Side-chain swaps in an antibody Fv against a UPF0102 protein

The target was UPF0102 protein SAMN04487977_10139, from Spirochaetota.

Target sequence: MNTKQIGDNGENRAVEYLISNGFAIIERNWRTKGGEVDIIAFKNDTIVFVEVKTLPNGTIDMIQRELNYQKRQRIIKTSKRFLLKHRQYSNSYIRFDVIVIDMPGLEPVYHIENAFTE

Starting Fv, numbered sequentially along each chain: VH: EVQLVESGAEVKKPGSSVKVSCKASGYTFSSYAIHWVRQAPGQGLEWMGGIDLIFDLIYYAQKFQGRVTITADESTSTAYMELSSLRSEDTAVYYCARSIGKQDYGMGVWGQGTTVTVSS VL: QSALTQPASVSGSLGQSVTISCTGTSSDVGILDILSWYQQHPGKAPNLMIYEDDRLSGVSNRFSGSKSGNTASLTISGLQAEDEADYYCSSLTLNQFAVFGGGTKLTVL

In silico complex, binder last:
């Protein structure tokens, strides 16, 4: 499998996980010039911006390095553009999550709720 | 043709209130946002607040929070802006403006402005 | 202070080009994401010229918008006398439908 096929497989598994846990999927692969958000989901009056990372050779330290300050700012900025265009969510709570796929020592689909804040 | 017609000029005393109307025509009033923008003599544009009738949202600039009230009457296609506790620095031209799209809040259509003069 | 900073004035000669800048403050990450440019002649209401990357209908192609880093630019080429006006950048925030820059007076020499 190439890198794109591995990433698409991980993202699909993250979507299946979210649906099975009661989330509605609002959007996938939301892109702006400055970045992208992999999944936008909704549950319990909360809009959740989800980053998916497939890390078959990863460690805990790599999750934090992948979510450095610059990456977090890009995700926040891209998510703000979504919210500016979809004002129906103006009164919803906002959350940023990570789903880690296939990392050794974790469940095959590992959900980190509130991975970071604004 | 989309038009916004504002109420006439007003002269007010300090401490009073003013209510400016903005009558819309030529489009579906409830499908767009209305902004209120003012401009004091020789000064720049200052956004005061706005109303989005689709999502029932009203936003106020922090500077005017507590003094400005924005309302709308869908039956007459008219938006209103009321500014209370007037001071001389509230002397300005007050514009209403309509968004260019349902989720695009750029100000594409403008009224001609209402001059409000607050005499000291 | 405005969240958007513009020079107070710029000038250019007939037929030349000018660029008007609009810079977001460091406290307003993403302030330039949905940016607009307005032209205002004396005694008239403002007129929306550019919304995001698009010129509005009827706006001359002499007007163009661009963005790099935390600065947006309005470029007016082939300056004409009627371009003499005030120019405002504006953007959106989650708490407001607009914030305006301080405005730039363009003088055509």
């Amino acid at each position: 499998m190439n890198t794109k096929q591995i990433g698409d497989n991980g993202e699909n598994r993250a979507v299946e996980y979210l649906i099975s846990n009661g989330f509605a999927i609002i959007e996938r692969n939301w892109r702006t010039k400055g970045g992208e958000v992999d999944i936008i989901a909704f549950k319990n009056d909360t809009i959740v911006f989800v980053e998916v990372k497939t890390l078959p050779n990863g460690t805990i330290d790599m999750i934090q390095r992948e979510l450095n300050y610059q990456k977090r700012q890009r995700i926040i900025k891209t998510s703000k553009r979504f919210l500016l265009k979809h004002r129906q969510y103006s009164n919803s709570y906002i959350r940023f999550d990570v789903i880690v796929i296939d990392m050794p020592g974790l469940e095959p689909v590992y959900h980190i709720e509130n991975a970071f804040t604004e | 043709e989309v038009q916004l017609v504002e109420s006439g000029a007003e002269v007010k005393k300090p401490g009073s209130s003013v209510k400016v109307s903005c009558k819309a025509s030529g489009y579906t009033f409830s499908s767009y946002a209305i902004h209120w923008v003012r401009q004091a003599p020789g000064q720049g544009l200052e956004w005061m607040g706005g109303i989005d009738l689709i999502f029932d949202l009203i936003y106020y600039a922090q500077k005017f929070q507590g003094r400005v009230t924005i309302t709308a009457d869908e039956s007459t296609s008219t938006a209103y802006m009321e500014l209370s506790s007037l001071r001389s620095e509230d002397t300005a031209v007050y514009y209403c403006a309509r968004s260019i799209g349902k989720q695009d809040y750029g100000m594409g259509v403008w009224g001609q402005g209402t001059t409000v003069t607050v005499s000291s | 202070q405005s969240a958007l900073t513009q020079p107070a004035s710029v000038s250019g000669s007939l037929g030349q080009s000018v660029t008007i800048s609009c810079t977001g403050t460091s406290s307003d990450v993403g302030i330039l994401d949905i940016l607009s440019w307005y032209q205002q002649h004396p005694g008239k209401a403002p007129n929306l010229m550019i919304y995001e990357d698009d010129r509005l209908s009827g706006v001359s192609n002499r007007f163009s918008g661009s963005k790099s880093g935390n600065t947006a630019s309005l470029t007016i080429s082939g300056l004409q006398a009627e371009d003499e006006a005030d120019y405002y950048c504006s953007s959106l925030t989650l708490n407001q439908f607009a914030v305006f820059g301080g405005g730039t007076k363009l003088t055509v020499l």

All structures and effects described here came from computation, and none was measured by experiment.

The first step was light F97→D. Benchmarked against the starting design, the variant ranked lower for predicted binding. The phenylalanine, in CDR-L3, had rested against target R87, and with aspartate the complex could not be modelled reliably. An acid can pair with arginine, but the broad face of a ring apparently served better here. The start remained the working design.

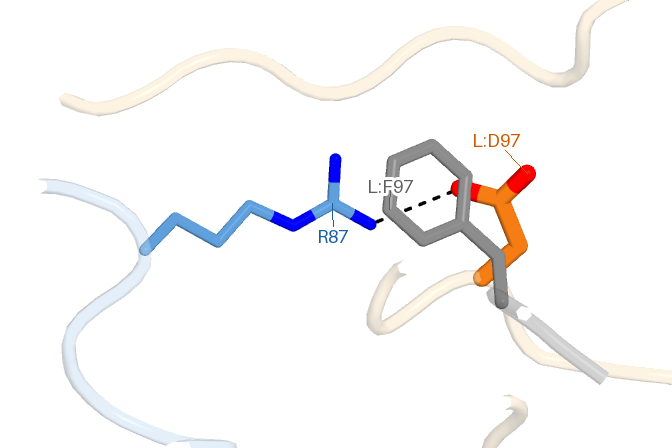
Light F97→D near target R87, with the old side chain in gray, the new one in orange and the target in blue. The close-ups each come from a single predicted structure, whose polar contacts are dashed; the text goes by what most predictions agree on, which may be fewer bonds.

The next step looked at light G30→D, and the predicted call was enhanced binding. This CDR-L1 position went from grazing target K77 to grazing target K80. Elsewhere, heavy Q103 moved its hydrogen bond from the backbone of target K85 to H86, light D33 stopped packing against target K77, and light L94 lost its backbone hydrogen bond to target R87. These contacts did not readily explain the gain, though a negative charge beside a lysine-rich helix may have helped. The swap entered the working design.

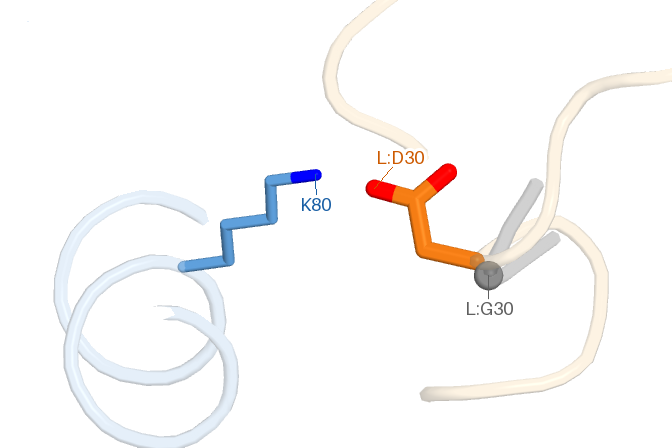
Light G30→D beside target K80, with the old binder superimposed on the new pose.

For heavy Q103→W, computed binding was far weaker than that of the working design. The glutamine, in CDR-H3, had lain against target K85 and H86 and hydrogen-bonded to the histidine. The tryptophan variant had no dependable binding geometry. Its rigid ring system was probably too bulky for a place that suited a flexible amide, and glutamine stayed.

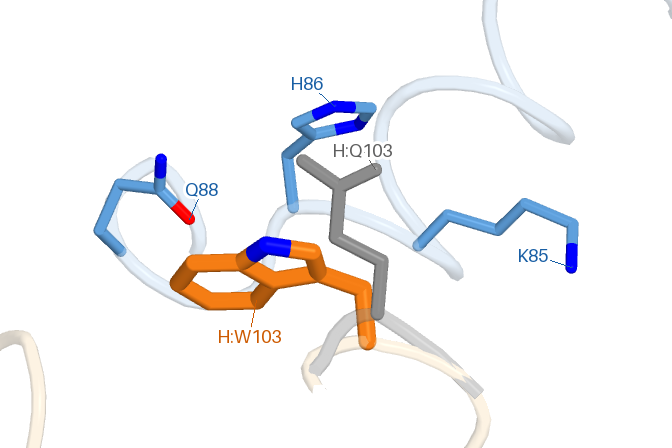
Heavy Q103→W overlaid on the earlier design's pose, with target K85, H86 and Q88.

Light F97→D came up again, now alongside light D30, and ranked far below the working design for predicted binding. In this background the phenylalanine had both packed against target R87 and made a backbone hydrogen bond to it. Aspartate again left the placement of the antibody uncertain, supporting the inference that charge could not stand in for the ring. The swap was dropped.

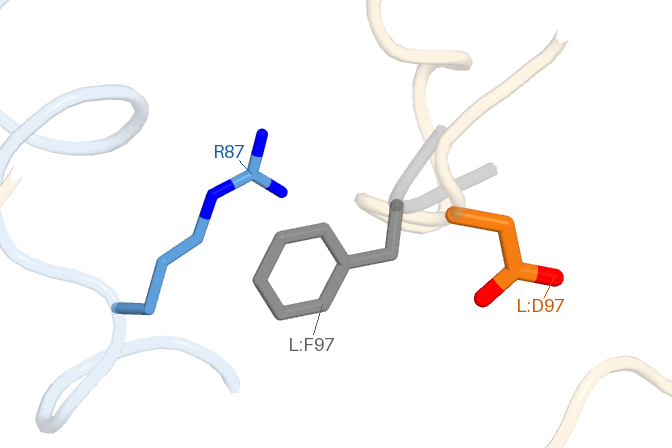
Light F97→D near target R87, with the variant placed on the earlier design's pose.

On light D33→E, the prediction was greatly enhanced binding. The aspartate, in CDR-L1, had offered only a backbone hydrogen bond to target R81. Glutamate formed salt bridges with target K77 and R81 and packed against both, as well as target L84. Light V29 also settled against target K80, while light E52 lost its salt bridge to target K85. The extra methylene seemed to bring the acid within reach of basic residues on successive turns of the helix. The working design now carried light G30→D + D33→E.

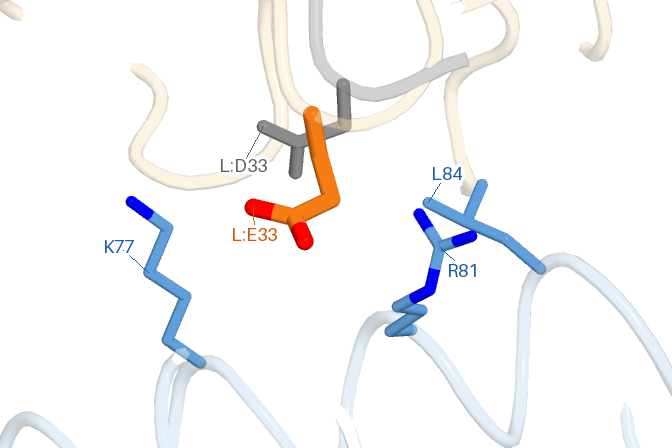
Light D33→E with target K77, R81 and L84.

Light D53→Q was assessed next, and its modelled binding was weaker than that of the working design. The aspartate, in CDR-L2, had formed a salt bridge with K33 in a target loop, whereas glutamine found no lasting partner. Packing of light V29 against target K80 and of light E33 against target K77 also disappeared. A neutral amide cannot replace an ion pair, which likely accounted for the decline. Aspartate was retained.

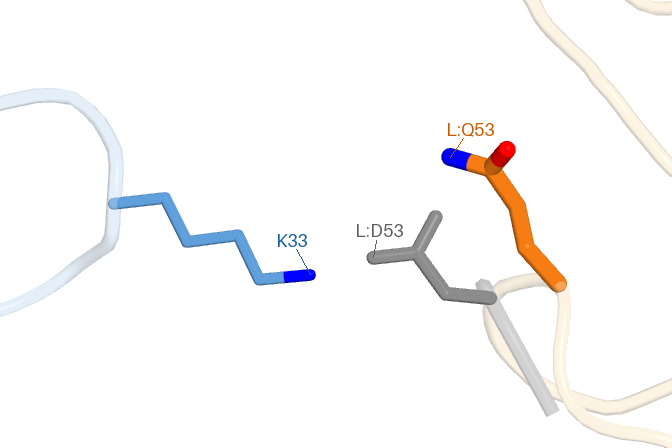
Light D53→Q and target K33.

Set against the working design, light T93→V ranked far lower for expected binding. The threonine, in CDR-L3, had made a backbone hydrogen bond to target R87, and the valine variant could not be placed with confidence. Valine has the same backbone and a similar shape, so that contact alone did not explain the result. The threonine hydroxyl may have helped hold the loop in position. The swap was not kept.

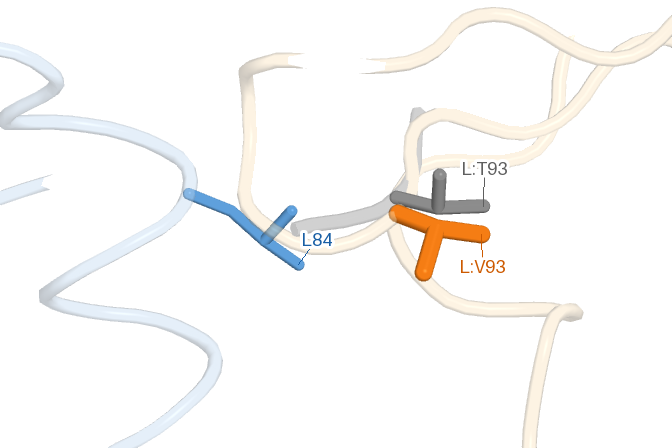
Light T93→V superimposed on the earlier design's pose, with target L84.

The following step looked at light E33→R, which was predicted to reduce binding sharply. The glutamate had bridged to target K77 and R81 and leaned on target L84, but arginine gave no trustworthy arrangement of the complex. A positive charge here would presumably be repelled by the helix. Taken with the earlier aspartate, this suggested that the position needed length and negative charge together. Glutamate stayed.

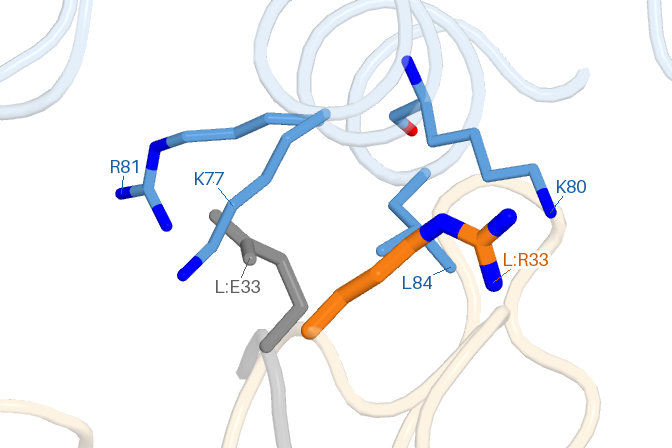
Light E33→R on the earlier design's pose, with target K77, K80, R81 and L84.

With heavy Y59→T, computed binding was weaker than that of the working design. The tyrosine, in CDR-H2, had hydrogen-bonded to target S90 and the backbone of target R87. Threonine held no consistent contact, probably because its hydroxyl could not reach as far. Heavy L57 gained packing against target R87, as did light I34 against target R81 and K85. However, heavy Q103 lost its hydrogen bond to target H86, and light V29 and E33 lost their packing against target K80 and K77, respectively. Tyrosine was kept.

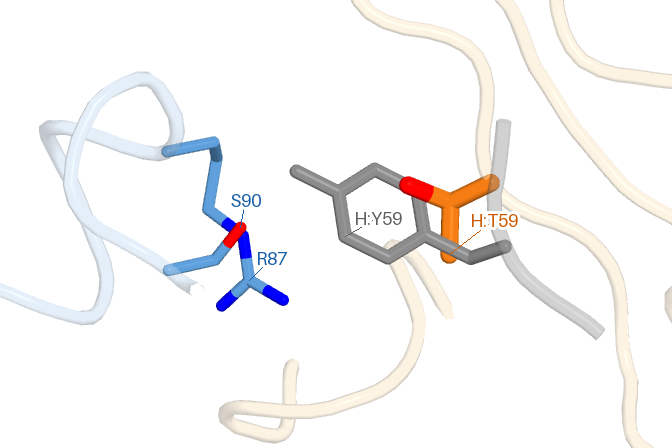
Heavy Y59→T with target R87 and S90.

Benchmarked against the working design, light L92→Y ranked far lower for predicted binding. The leucine, in CDR-L3, had only brushed target L84 and R87, and tyrosine brushed L84 alone. Heavy Y59 gained packing against target R87 and light E52 regained its salt bridge to target K85. Against that, light F97 lost its backbone hydrogen bond to target R87, light V29 came off target K80, and light D30 ended up near the like charge of target E118. The larger ring may have nudged the light-chain loops out of place. The working design was unchanged.

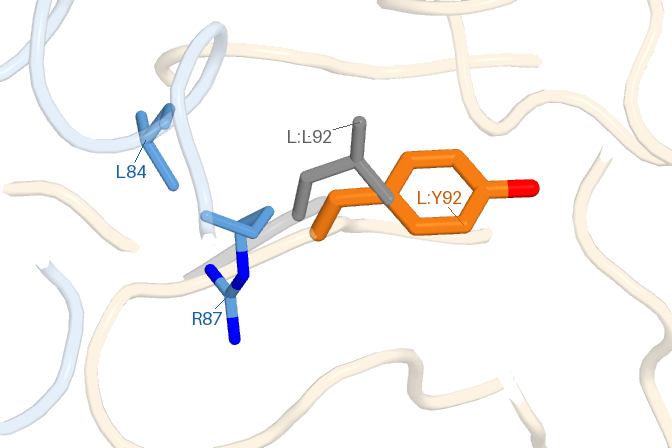
Light L92→Y with target L84 and R87.

For heavy Y105→E, the predicted call was greatly reduced binding. The tyrosine, in CDR-H3, had lain against target K85 and R87. Glutamate kept the packing against R87 and added a salt bridge to it, while target K85 picked up packing from light I34, a hydrogen bond from light Y51 and a salt bridge from light E52. Heavy Y59 lost its bond to the backbone of target R87, and light V29 its packing against target K80. The new ion pairs apparently could not make up for the aromatic surface, and the swap was discarded.

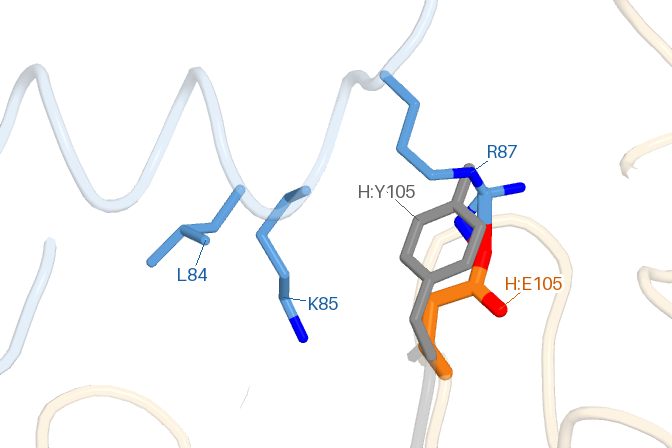
Heavy Y105→E with target L84, K85 and R87.

Light L92→D was assessed next, and its modelled binding was stronger than that of the working design. Like leucine, aspartate only skimmed target L84 and R87. The differences lay elsewhere, with heavy F55 and L57 closing onto target R87, and heavy L57 onto target S90 as well. Hydrogen bonds from heavy Y59 to the target R87 backbone and from heavy Q103 to target H86 were lost, along with light E33 packing against target K77. Given the tyrosine result, a small acid may have seated the antibody better on this basic surface, though no direct contact established that. The swap joined light G30→D + D33→E in the working design.

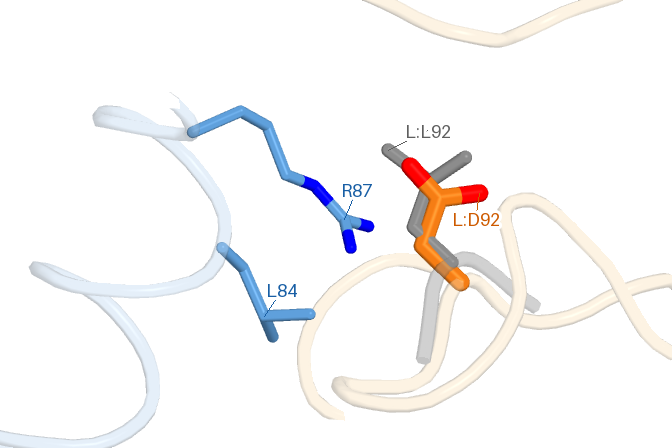
Light L92→D with target L84 and R87.

Compared with that working design, light D28→G ranked about equally for predicted binding. The aspartate, in CDR-L1, had made only glancing contact with target K80, and glycine had no stable contact. There seemed to be little to lose at this edge of the interface. The swap was not carried forward.

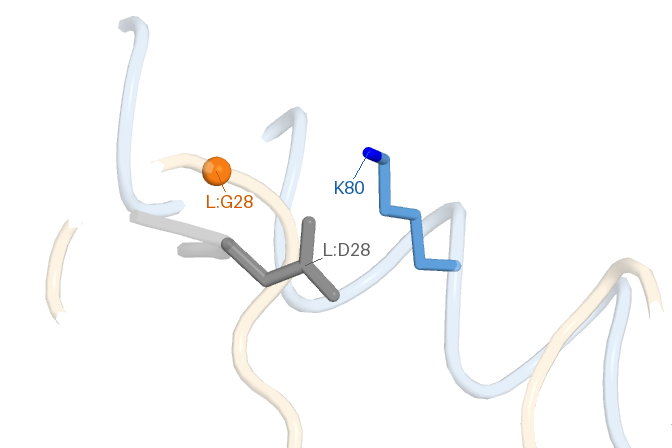
Light D28→G and target K80.

Another step looked at light D28→Y, and the prediction was essentially no change in binding. Tyrosine also gave up the faint contact with target K80 without finding a steady replacement. Since glycine, aspartate and tyrosine fared alike, this side chain probably contributed little. Aspartate remained.

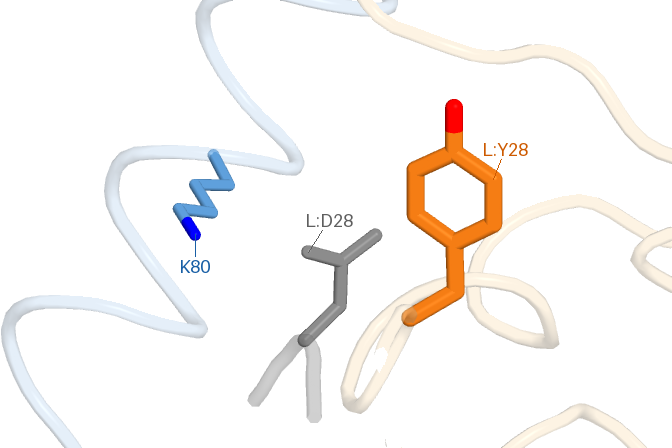
Light D28→Y and target K80.

With heavy D104→E, expected binding was roughly on par with that of the working design. The aspartate, in CDR-H3, had formed a salt bridge with target K85, which glutamate merely grazed. That bridge may have mattered little, or a nearby negative charge may have been enough. Lengthening an acid brought no benefit here, unlike at light position 33, and aspartate stayed.

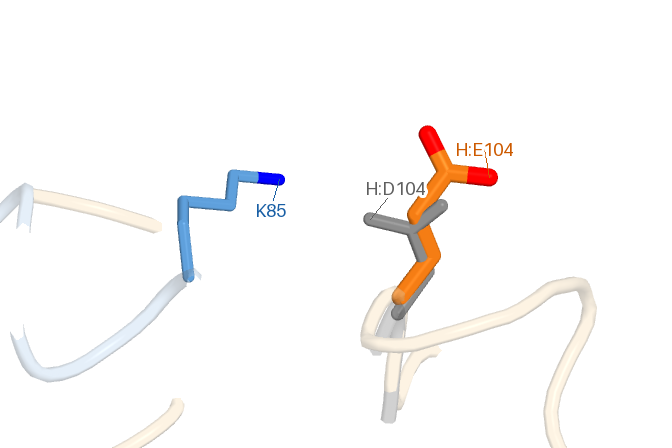
Heavy D104→E and target K85.

Light V29→E ranked about level with the working design for computed binding. By then the valine, in CDR-L1, was only lightly touching target Q73, I76 and K77. Glutamate made no persistent contact, although neighbouring light D30 gained a salt bridge to target K80. Extra negative charge without a partner of its own seemed to add little, and the swap was left out.

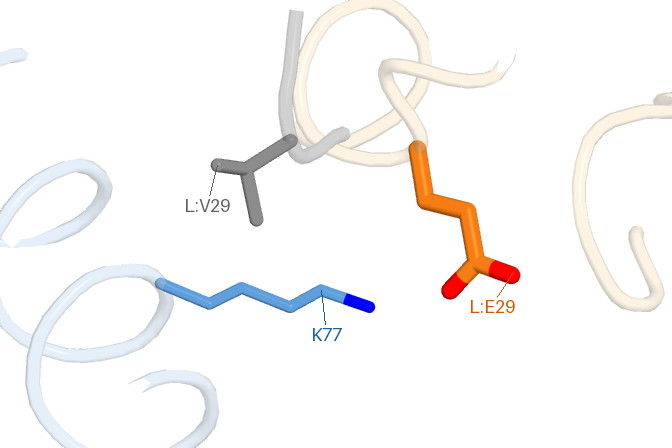
Light V29→E near target K77, with the old binder superimposed on the new pose.

On light I34→R, the predicted call was a steep drop in binding. The isoleucine, in CDR-L1, had nestled against target L84 and K85, and the arginine variant yielded no reliable model of the complex. The swap likely spoiled a nonpolar contact while pushing positive charge toward a basic helix. Isoleucine was kept.

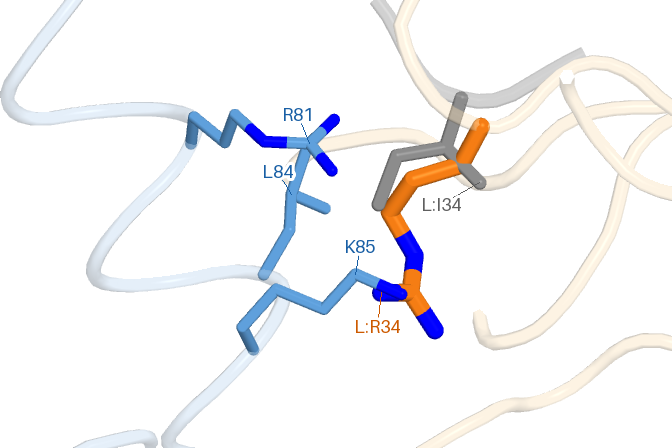
Light I34→R overlaid on the earlier design's pose, with target R81, L84 and K85.

The best design overall carried light G30→D + D33→E + L92→D. It ranked far above the start for predicted binding, and its interface was modelled with moderate confidence.

Final sequence: VH: EVQLVESGAEVKKPGSSVKVSCKASGYTFSSYAIHWVRQAPGQGLEWMGGIDLIFDLIYYAQKFQGRVTITADESTSTAYMELSSLRSEDTAVYYCARSIGKQDYGMGVWGQGTTVTVSS VL: QSALTQPASVSGSLGQSVTISCTGTSSDVDILEILSWYQQHPGKAPNLMIYEDDRLSGVSNRFSGSKSGNTASLTISGLQAEDEADYYCSSDTLNQFAVFGGGTKLTVL

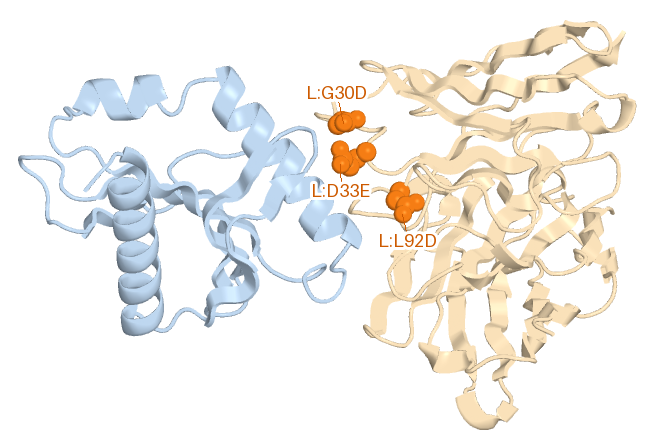
The whole final complex, with the target in pale blue, the binder in pale orange and the side chains that differ from the start as orange spheres.

Along the target's basic helix, from K77 to K85, the predictions favored well-placed acids beside nonpolar packing. The clearest preference was glutamate at light 33, reaching target R81, next to isoleucine at light 34 against target L84 and K85. Aspartate was favored at light 30 and 92, and at light 53 opposite target K33. Light E52 and L94 also engaged the helix but were never varied.

Around target H86 to S90, and especially R87, the predictions favored aromatic rings and polar groups with enough reach: tyrosine at heavy 59 and 105, and glutamine at heavy 103. They also favored keeping threonine at light 93 and phenylalanine at light 97, although the latter was not among the final model's contacts. Light 28, light 29 and heavy 104 tolerated the swaps tried. The predictions argued against arginine facing the helix, large rings at light 92 or heavy 103, and trading an aromatic residue for an acid simply because target R87 lay nearby.